# Substitutions in a minibinder directed at a Pseudomonadota hemagglutinin

The target was hemagglutinin from Pseudomonadota, possibly a single domain of it.

Target sequence: MNKAINDIFNGKGIPRIDRDIGGQTIFKGASNKPTIQRWKGSREWMVVEGNNRMRILTKDLGNGKTQIGFTTDHYDRIFDVIVEQK

Starting binder sequence: LRLRLRPFSDRPFRVRLYAEGDDFFFGLEPVARAVPVVDVDAEPGVTLILIDGDRARRVRPRPSTFDGRPALEVDVPPAAWLIYRR

A model of the two together, with the target as the first chain:
Amino acid sequence: MNKAINDIFNGKGIPRIDRDIGGQTIFKGASNKPTIQRWKGSREWMVVEGNNRMRILTKDLGNGKTQIGFTTDHYDRIFDVIVEQK
Amino acid sequence: LRLRLRPFSDRPFRVRLYAEGDDFFFGLEPVARAVPVVDVDAEPGVTLILIDGDRARRVRPRPSTFDGRPALEVDVPPAAWLIYRR
Repeated sequence: MNKAINDIFNGKGIPRIDRDIGGQTIFKGASNKPTIQRWKGSREWMVVEGNNRMRILTKDLGNGKTQIGFTTDHYDRIFDVIVEQK
Repeated sequence: LRLRLRPFSDRPFRVRLYAEGDDFFFGLEPVARAVPVVDVDAEPGVTLILIDGDRARRVRPRPSTFDGRPALEVDVPPAAWLIYRR
């Protein structure tokens, strides 16, 4: 998990590919919880050395800010961090 | 250069971080209970600032390891900002 987050922050992330569009998967929501729905439209990333319940989402907020969401329970809870480098 | 982190969850985060050149590397671990921060007036070199609401505190990190490297460790309360400045 932490390695994948650092790789994404440093431009080395492995995107999760949507075979239907041939590009990075866009999160469509997993439940009606507001804390999950707020991530709709974010980019999905691979967690290669995790289990199949682990996911990472990102939203680019501009001005060097990235909102990062990560889950270990397939979107039952998303932990949320804003990271900024100047 | 500086790194700013804000956990946006209902839990404190244990943050371990180090810098290498212009890059920042960090580990994030949700914890049930944060270890209280230790305020400092001034320390030469690395400066860590915790912003919790309107309160800004210069804090002393604990020595730790992350990714096999020496790291600085601090627990960040929910919705607080951690600023790492070199």

All structures and effects on binding described here came from computation, not experiment.

## F8R

The binder's Phe8, in the loop after strand 1, lay against target Asp80 and shared a backbone hydrogen bond with it. With F8R included, the binder was predicted to outbind the starting design by a wide margin. Arg8 kept those contacts and also reached target Ile82, while binder Ser9 gained a hydrogen bond to the Asp80 backbone. Removing a bulky ring may have let the loop settle against the target strand. This variant became the parent sequence, the best design so far and the basis for further substitution.

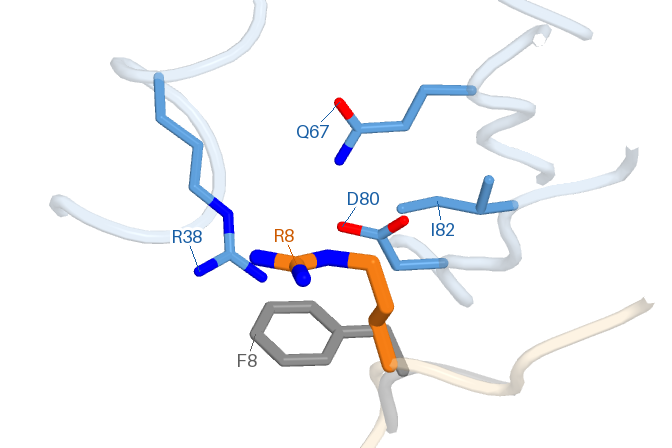
F8R near target Arg38, Gln67, Asp80 and Ile82, with the old side chain gray, the new one orange and target residues blue. These views use one predicted model apiece and draw its polar contacts as dashes; the text counts only contacts that most of the models share.

## R2E/P7N

In binder strand 1, Arg2 formed a backbone hydrogen bond with target Lys86, and Pro7 grazed target Asp80 and Val81. The R2E/P7N variant was expected to bind more tightly than the parent sequence, and both substitutions were carried forward. Glu2 kept the backbone bond and Asn7 remained peripheral. Binder Arg4 came to rest against Lys86, while binder Trp81 left target Ile82. Removing a positive charge near Lys86 plausibly helped, but neither substitution was tested alone.

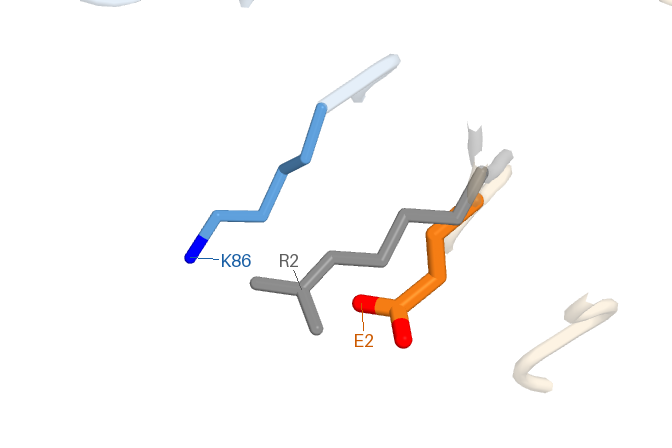
R2E beside target Lys86.

## R11A

The binder's loop residue Arg11 leaned on target Arg77, bringing like charges together. Benchmarked against the parent sequence, R11A ranked about equally for predicted binding and was not retained. Ala11 scarcely reached Arg77, so relief of repulsion may have offset the lost packing, or neither mattered much.

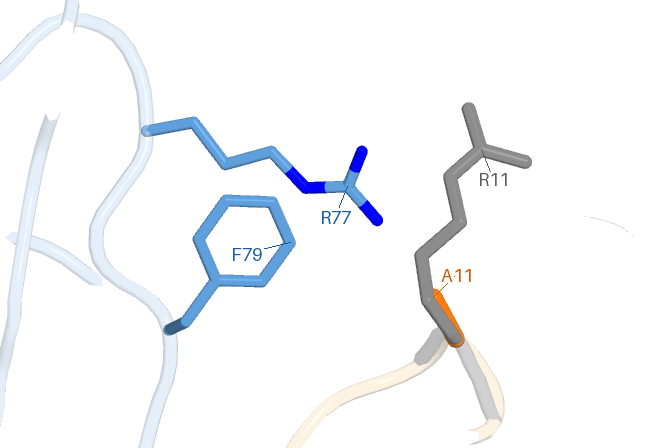
R11A with target Arg77 and Phe79.

## E2Y/R8N

Binder Glu2 paired with the backbone of target Lys86. Binder Arg8, besides its earlier contacts, now formed a salt bridge with target Asp80 and lay near target Arg38. With E2Y/R8N included, the binder was predicted to track the parent sequence closely, and the pair was set aside. Tyr2 added packing against Lys86, while Asn8 hydrogen-bonded to Asp80 and preserved the packing and backbone bond of Arg8. Neither original charge appeared essential, although the substitutions could have compensated for each other.

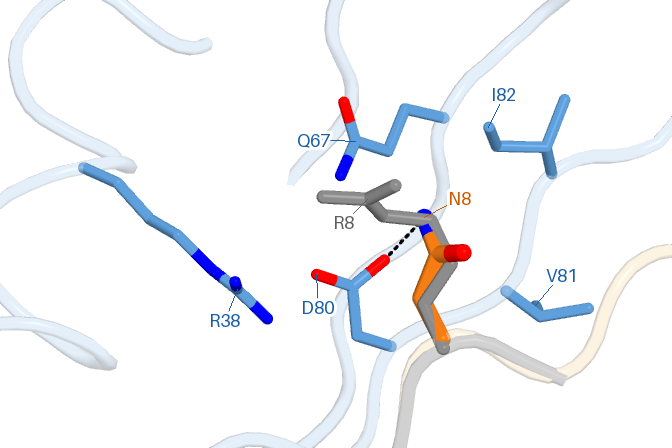
R8N among target Arg38, Gln67, Asp80, Val81 and Ile82.

## R8V/R11Q

Both replaced arginines occupied the same binder loop, Arg8 against target Asp80 and Ile82, and Arg11 against target Arg77. The R8V/R11Q variant was expected to bind about as tightly as the parent sequence, which stayed in place. Val8 kept the backbone bond and touched target Asp80, Val81 and Ile82, and Gln11 hydrogen-bonded to Arg77. Added packing and reduced repulsion may have balanced the missing salt bridge.

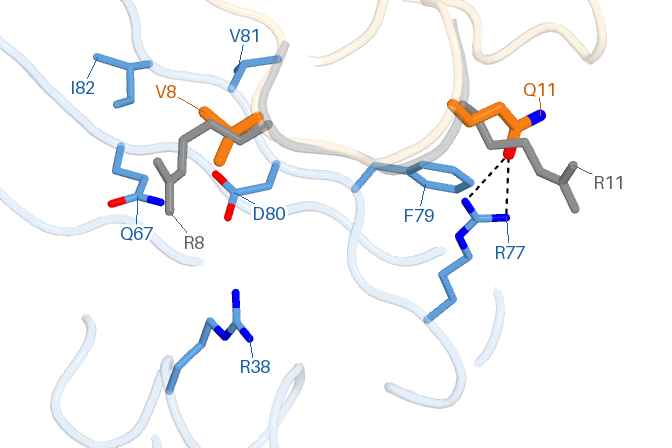
R8V/R11Q with target Arg38, Gln67, Arg77, Phe79, Asp80, Val81 and Ile82.

## R8W/S9R/F66N

Binder Arg8 and Ser9 both bonded to the backbone of target Asp80, and Phe66, in binder strand 6, rested on target Asn2. Against the parent sequence, R8W/S9R/F66N ranked far lower for predicted binding and was discarded. Trp8 retained packing but lacked the salt bridge, Arg9 bonded to the backbone of target Ile78 instead of Asp80, and Asn66 made no lasting contact. Large side chains may have displaced the loop, although the loss at position 66 could also have contributed.

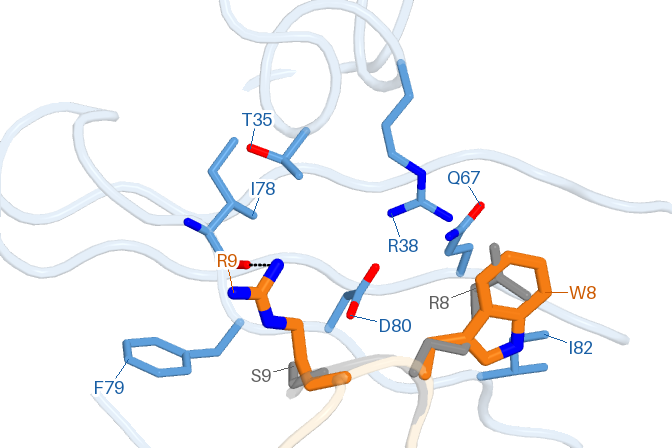
R8W/S9R with target Thr35, Arg38, Gln67, Ile78, Phe79, Asp80 and Ile82.

## F24N

Phe24, in binder strand 3, lay against target Gln85. A binder carrying F24N was predicted to stay level with the parent sequence, and the substitution was not adopted. Asn24 hydrogen-bonded to Gln85, suggesting that an amide could serve this polar neighbor about as well as an aromatic ring.

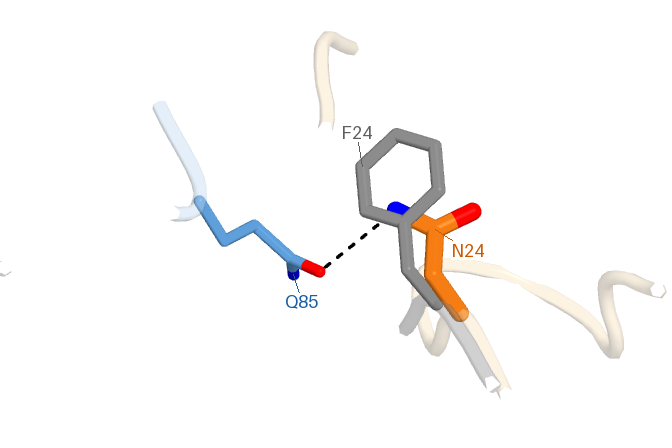
F24N beside target Gln85.

## L3I/R4H/F24T

Binder Leu3 sat against the hydrophobic target residues Phe9 and Val83, Arg4 against target Glu84 and Lys86, and Phe24 against target Gln85. The L3I/R4H/F24T variant was expected to bind much more weakly than the parent sequence and was dropped. Ile3 met Gln85 instead of the hydrophobic patch, His4 kept its backbone bond but stopped packing against Glu84, and Thr24 had no stable partner. Isoleucine branches closer to the backbone than leucine and may have fitted the patch poorly, though its effect was not isolated.

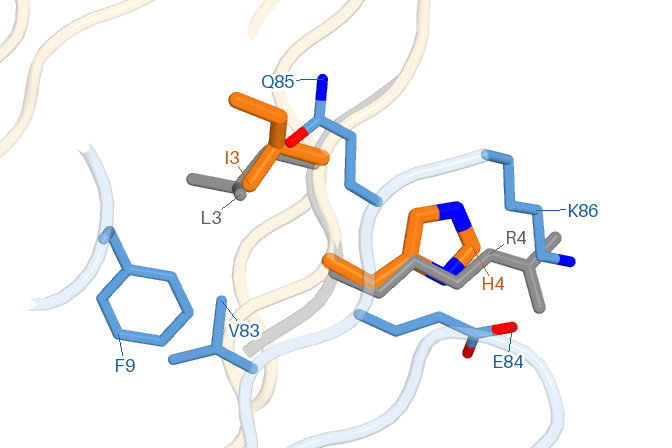
L3I/R4H with target Phe9, Val83, Glu84, Gln85 and Lys86.

## R8L/R11Q/F66L

The binder's Arg8 contacted target Asp80 and Ile82, its Arg11 target Arg77, and its Phe66 target Asn2. Benchmarked against the parent sequence, R8L/R11Q/F66L ranked about the same for computed binding and was not kept. Leu8 preserved the backbone bond and packing, Gln11 again bonded to Arg77, and Leu66 only brushed Asn2. Position 8 thus seemed to accept varied nonaromatic side chains, and close packing at position 66 appeared dispensable here.

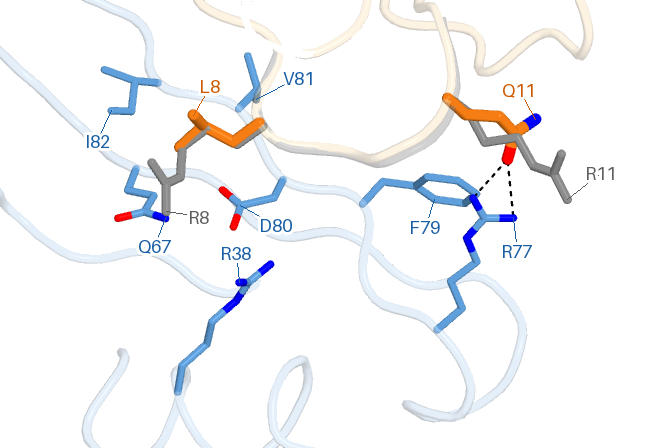
R8L/R11Q with target Arg38, Gln67, Arg77, Phe79, Asp80, Val81 and Ile82.

## E2K/R8W

Binder Glu2 adjoined target Lys86, and binder Arg8 paired its charge with target Asp80. With E2K/R8W included, the binder was predicted to fall far short of the parent sequence, and the pair was rejected. Both positions kept their backbone bonds, but Lys2 returned a positive charge to the vicinity of Lys86, and Trp8 gave up the salt bridge. Other variants had tolerated losing that bridge, so aromatic bulk, repulsion at position 2, or both were likelier causes.

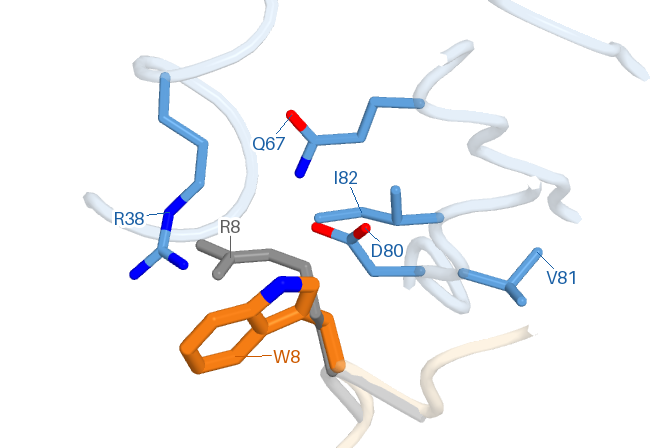
R8W among target Arg38, Gln67, Asp80, Val81 and Ile82.

## R4M/N7M

Along binder strand 1, Arg4 lay across target Glu84 and Lys86, while Asn7 hardly met target Asp80. The R4M/N7M variant was expected to bind more weakly than the parent sequence and was not carried forward. Met4 retained only the backbone bond to Glu84. Met7 gained contact with target Val81, but binder Ser9 lost its hydrogen bonding to Asp80. A disturbed loop may have outweighed the new hydrophobic contact, though either substitution could have been responsible.

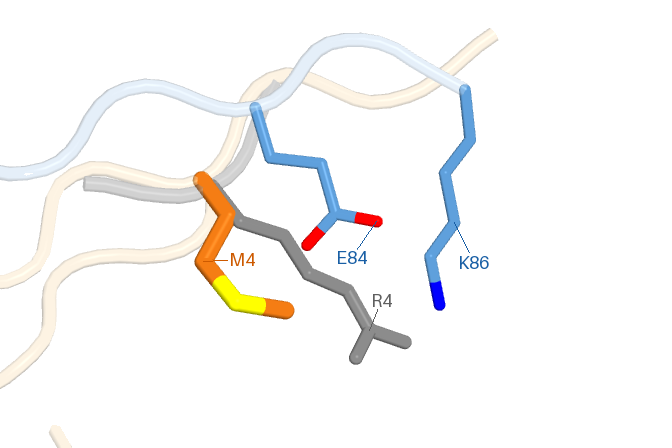
R4M with target Glu84 and Lys86.

## R4V/R69D

Binder Arg4 contacted target Glu84 and Lys86, whereas Arg69, in binder strand 7, had no consistent target partner. Compared with the parent sequence, R4V/R69D ranked about equally for predicted binding and was set aside. Val4 kept only the backbone bond, while binder Glu2 and Leu3 gained packing against target Lys86 and Gln85, respectively. Position 4 therefore seemed to contribute mainly through its backbone.

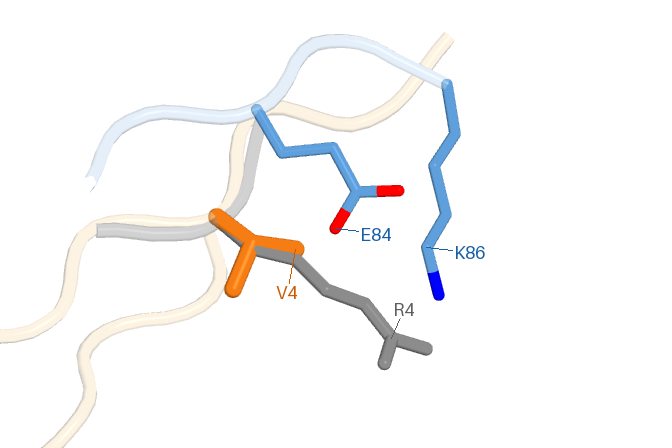
R4V with target Glu84 and Lys86.

## F25H/F66T

Phe25, in binder strand 3, skimmed target Asn6 and Asn10, and binder Phe66 rested on Asn2 in the same helical region. A binder carrying F25H/F66T was predicted to underperform the parent sequence severely, and neither substitution was kept. His25 packed against Asn6 and Thr66 hydrogen-bonded to Asn2, yet binder Leu3 lost contact with target Phe9 and Val83. The binder may have shifted, gaining polar contacts at the expense of hydrophobic burial.

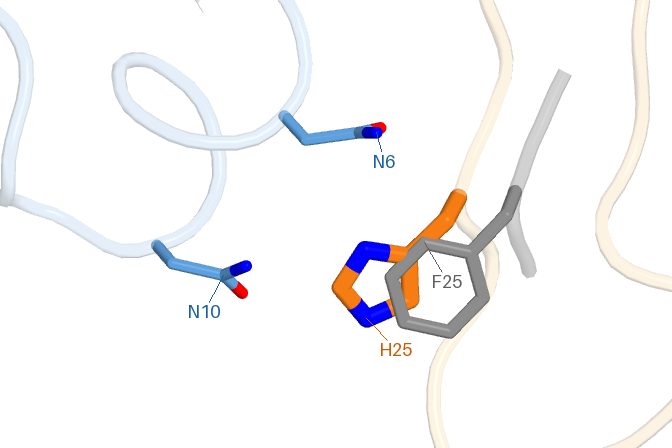
F25H beside target Asn6 and Asn10.

## E2H/R11D/F24Q

Binder Glu2, Arg11 and Phe24 contacted target Lys86, Arg77 and Gln85, respectively. The E2H/R11D/F24Q variant was expected to bind far more weakly than the parent sequence and was discarded. His2 packed against Lys86 and Asp11 formed a salt bridge with Arg77, but Gln24 made only glancing contacts, and binder Leu3 again left target Phe9 and Val83. A complementary charge pair apparently could not make up for that loss, which could not be traced to any one substitution.

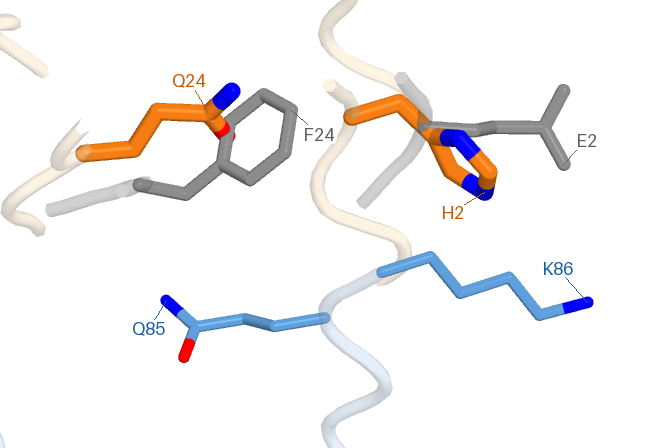
E2H/F24Q with target Gln85 and Lys86.

## L1G/F13L/D23Q

The binder's terminal Leu1 grazed target Lys86, Phe13 in strand 2 lay against target Phe70 and Phe79, and Asp23 in strand 3 had no persistent contact. Benchmarked against the parent sequence, L1G/F13L/D23Q ranked higher for predicted binding and became the new parent sequence. Gly1, Leu13 and Gln23 only brushed target Lys86, Val81 and Asn10, respectively, and binder Leu28 took over from Leu5 in packing against Val81. These contacts did not explain the gain, and no substitution could be credited alone.

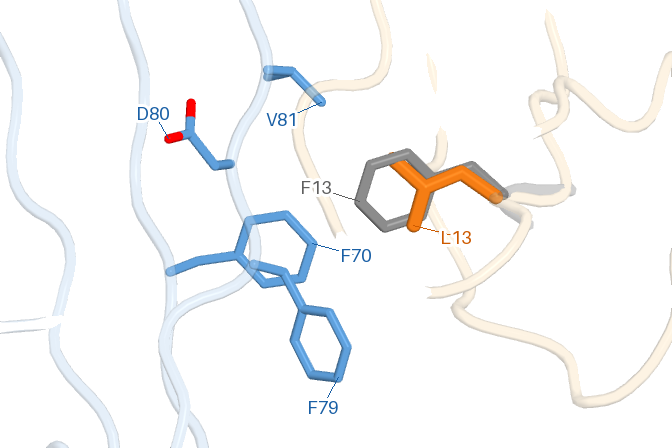
F13L with target Phe70, Phe79, Asp80 and Val81.

## D22H

The binder's loop residue Asp22 hydrogen-bonded through its backbone to target Gln85. With D22H included, the binder was predicted to track the new parent sequence closely, and Asp22 was retained. His22 made the same bond, consistent with an interaction that depended little on the side chain.

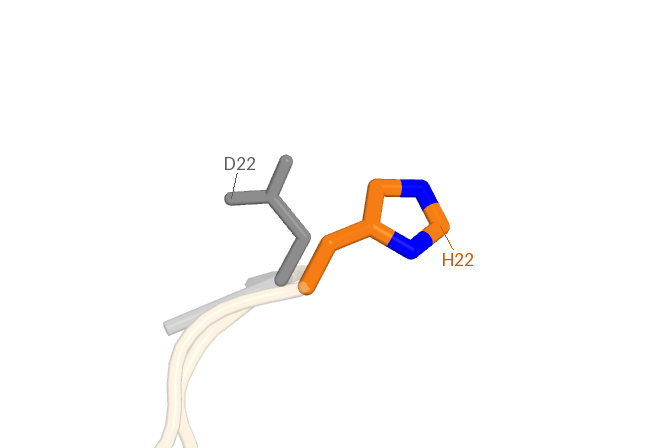
D22H, with no target residue close enough to be drawn.

## The final design and the target's preferences

The best design overall carried L1G/R2E/P7N/F8R/F13L/D23Q. It ranked far above the starting design for predicted binding, and its interface was modelled with confidence.

Final binder sequence: GELRLRNRSDRPLRVRLYAEGDQFFFGLEPVARAVPVVDVDAEPGVTLILIDGDRARRVRPRPSTFDGRPALEVDVPPAAWLIYRR

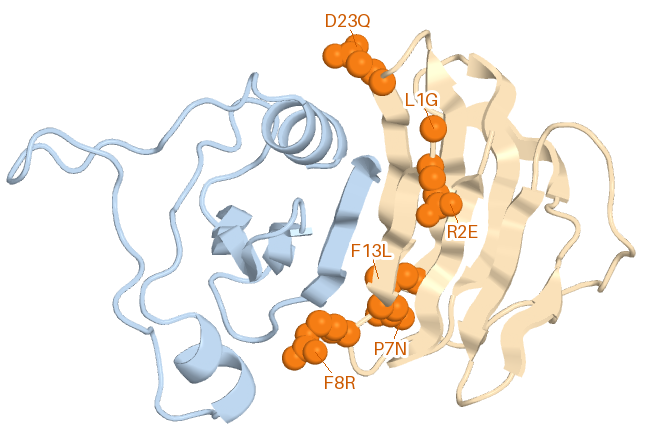
The whole final complex, with the target pale blue, the binder pale orange and side chains that differ from the start as orange spheres.

The predictions favored a binder whose first strand and following loop paired with the target strand from Asp80 to Lys86, through the backbones of binder positions 2, 4, 6, 8 and 9. Arginine in place of phenylalanine at position 8 gave the only gain traceable to a single substitution. Asparagine, valine and leucine were tolerated there in combinations, whereas both tryptophan variants fared much worse, which argued against aromatic bulk. The favored designs also had a small polar serine at position 9 and glutamate or tyrosine, rather than a basic residue, at position 2.

Hydrophobic side chains formed much of the remaining interface: binder Leu3, Leu5 and Phe26 on the patch made by target Ile5, Phe9 and Val83, and binder Leu28 and Pro30 on target Phe70, Phe79 and Val81. Of these binder residues only Leu3 was varied, and every variant that lost its contact with Phe9 ranked far lower. Binder positions 11 and 22 tolerated change, and position 24 accepted asparagine, while small polar residues at position 66 appeared only in poorly ranked combinations. Overall, the predictions favored preserving the backbone pairing and the packing of Leu3 over adding hydrogen bonds or salt bridges at their expense.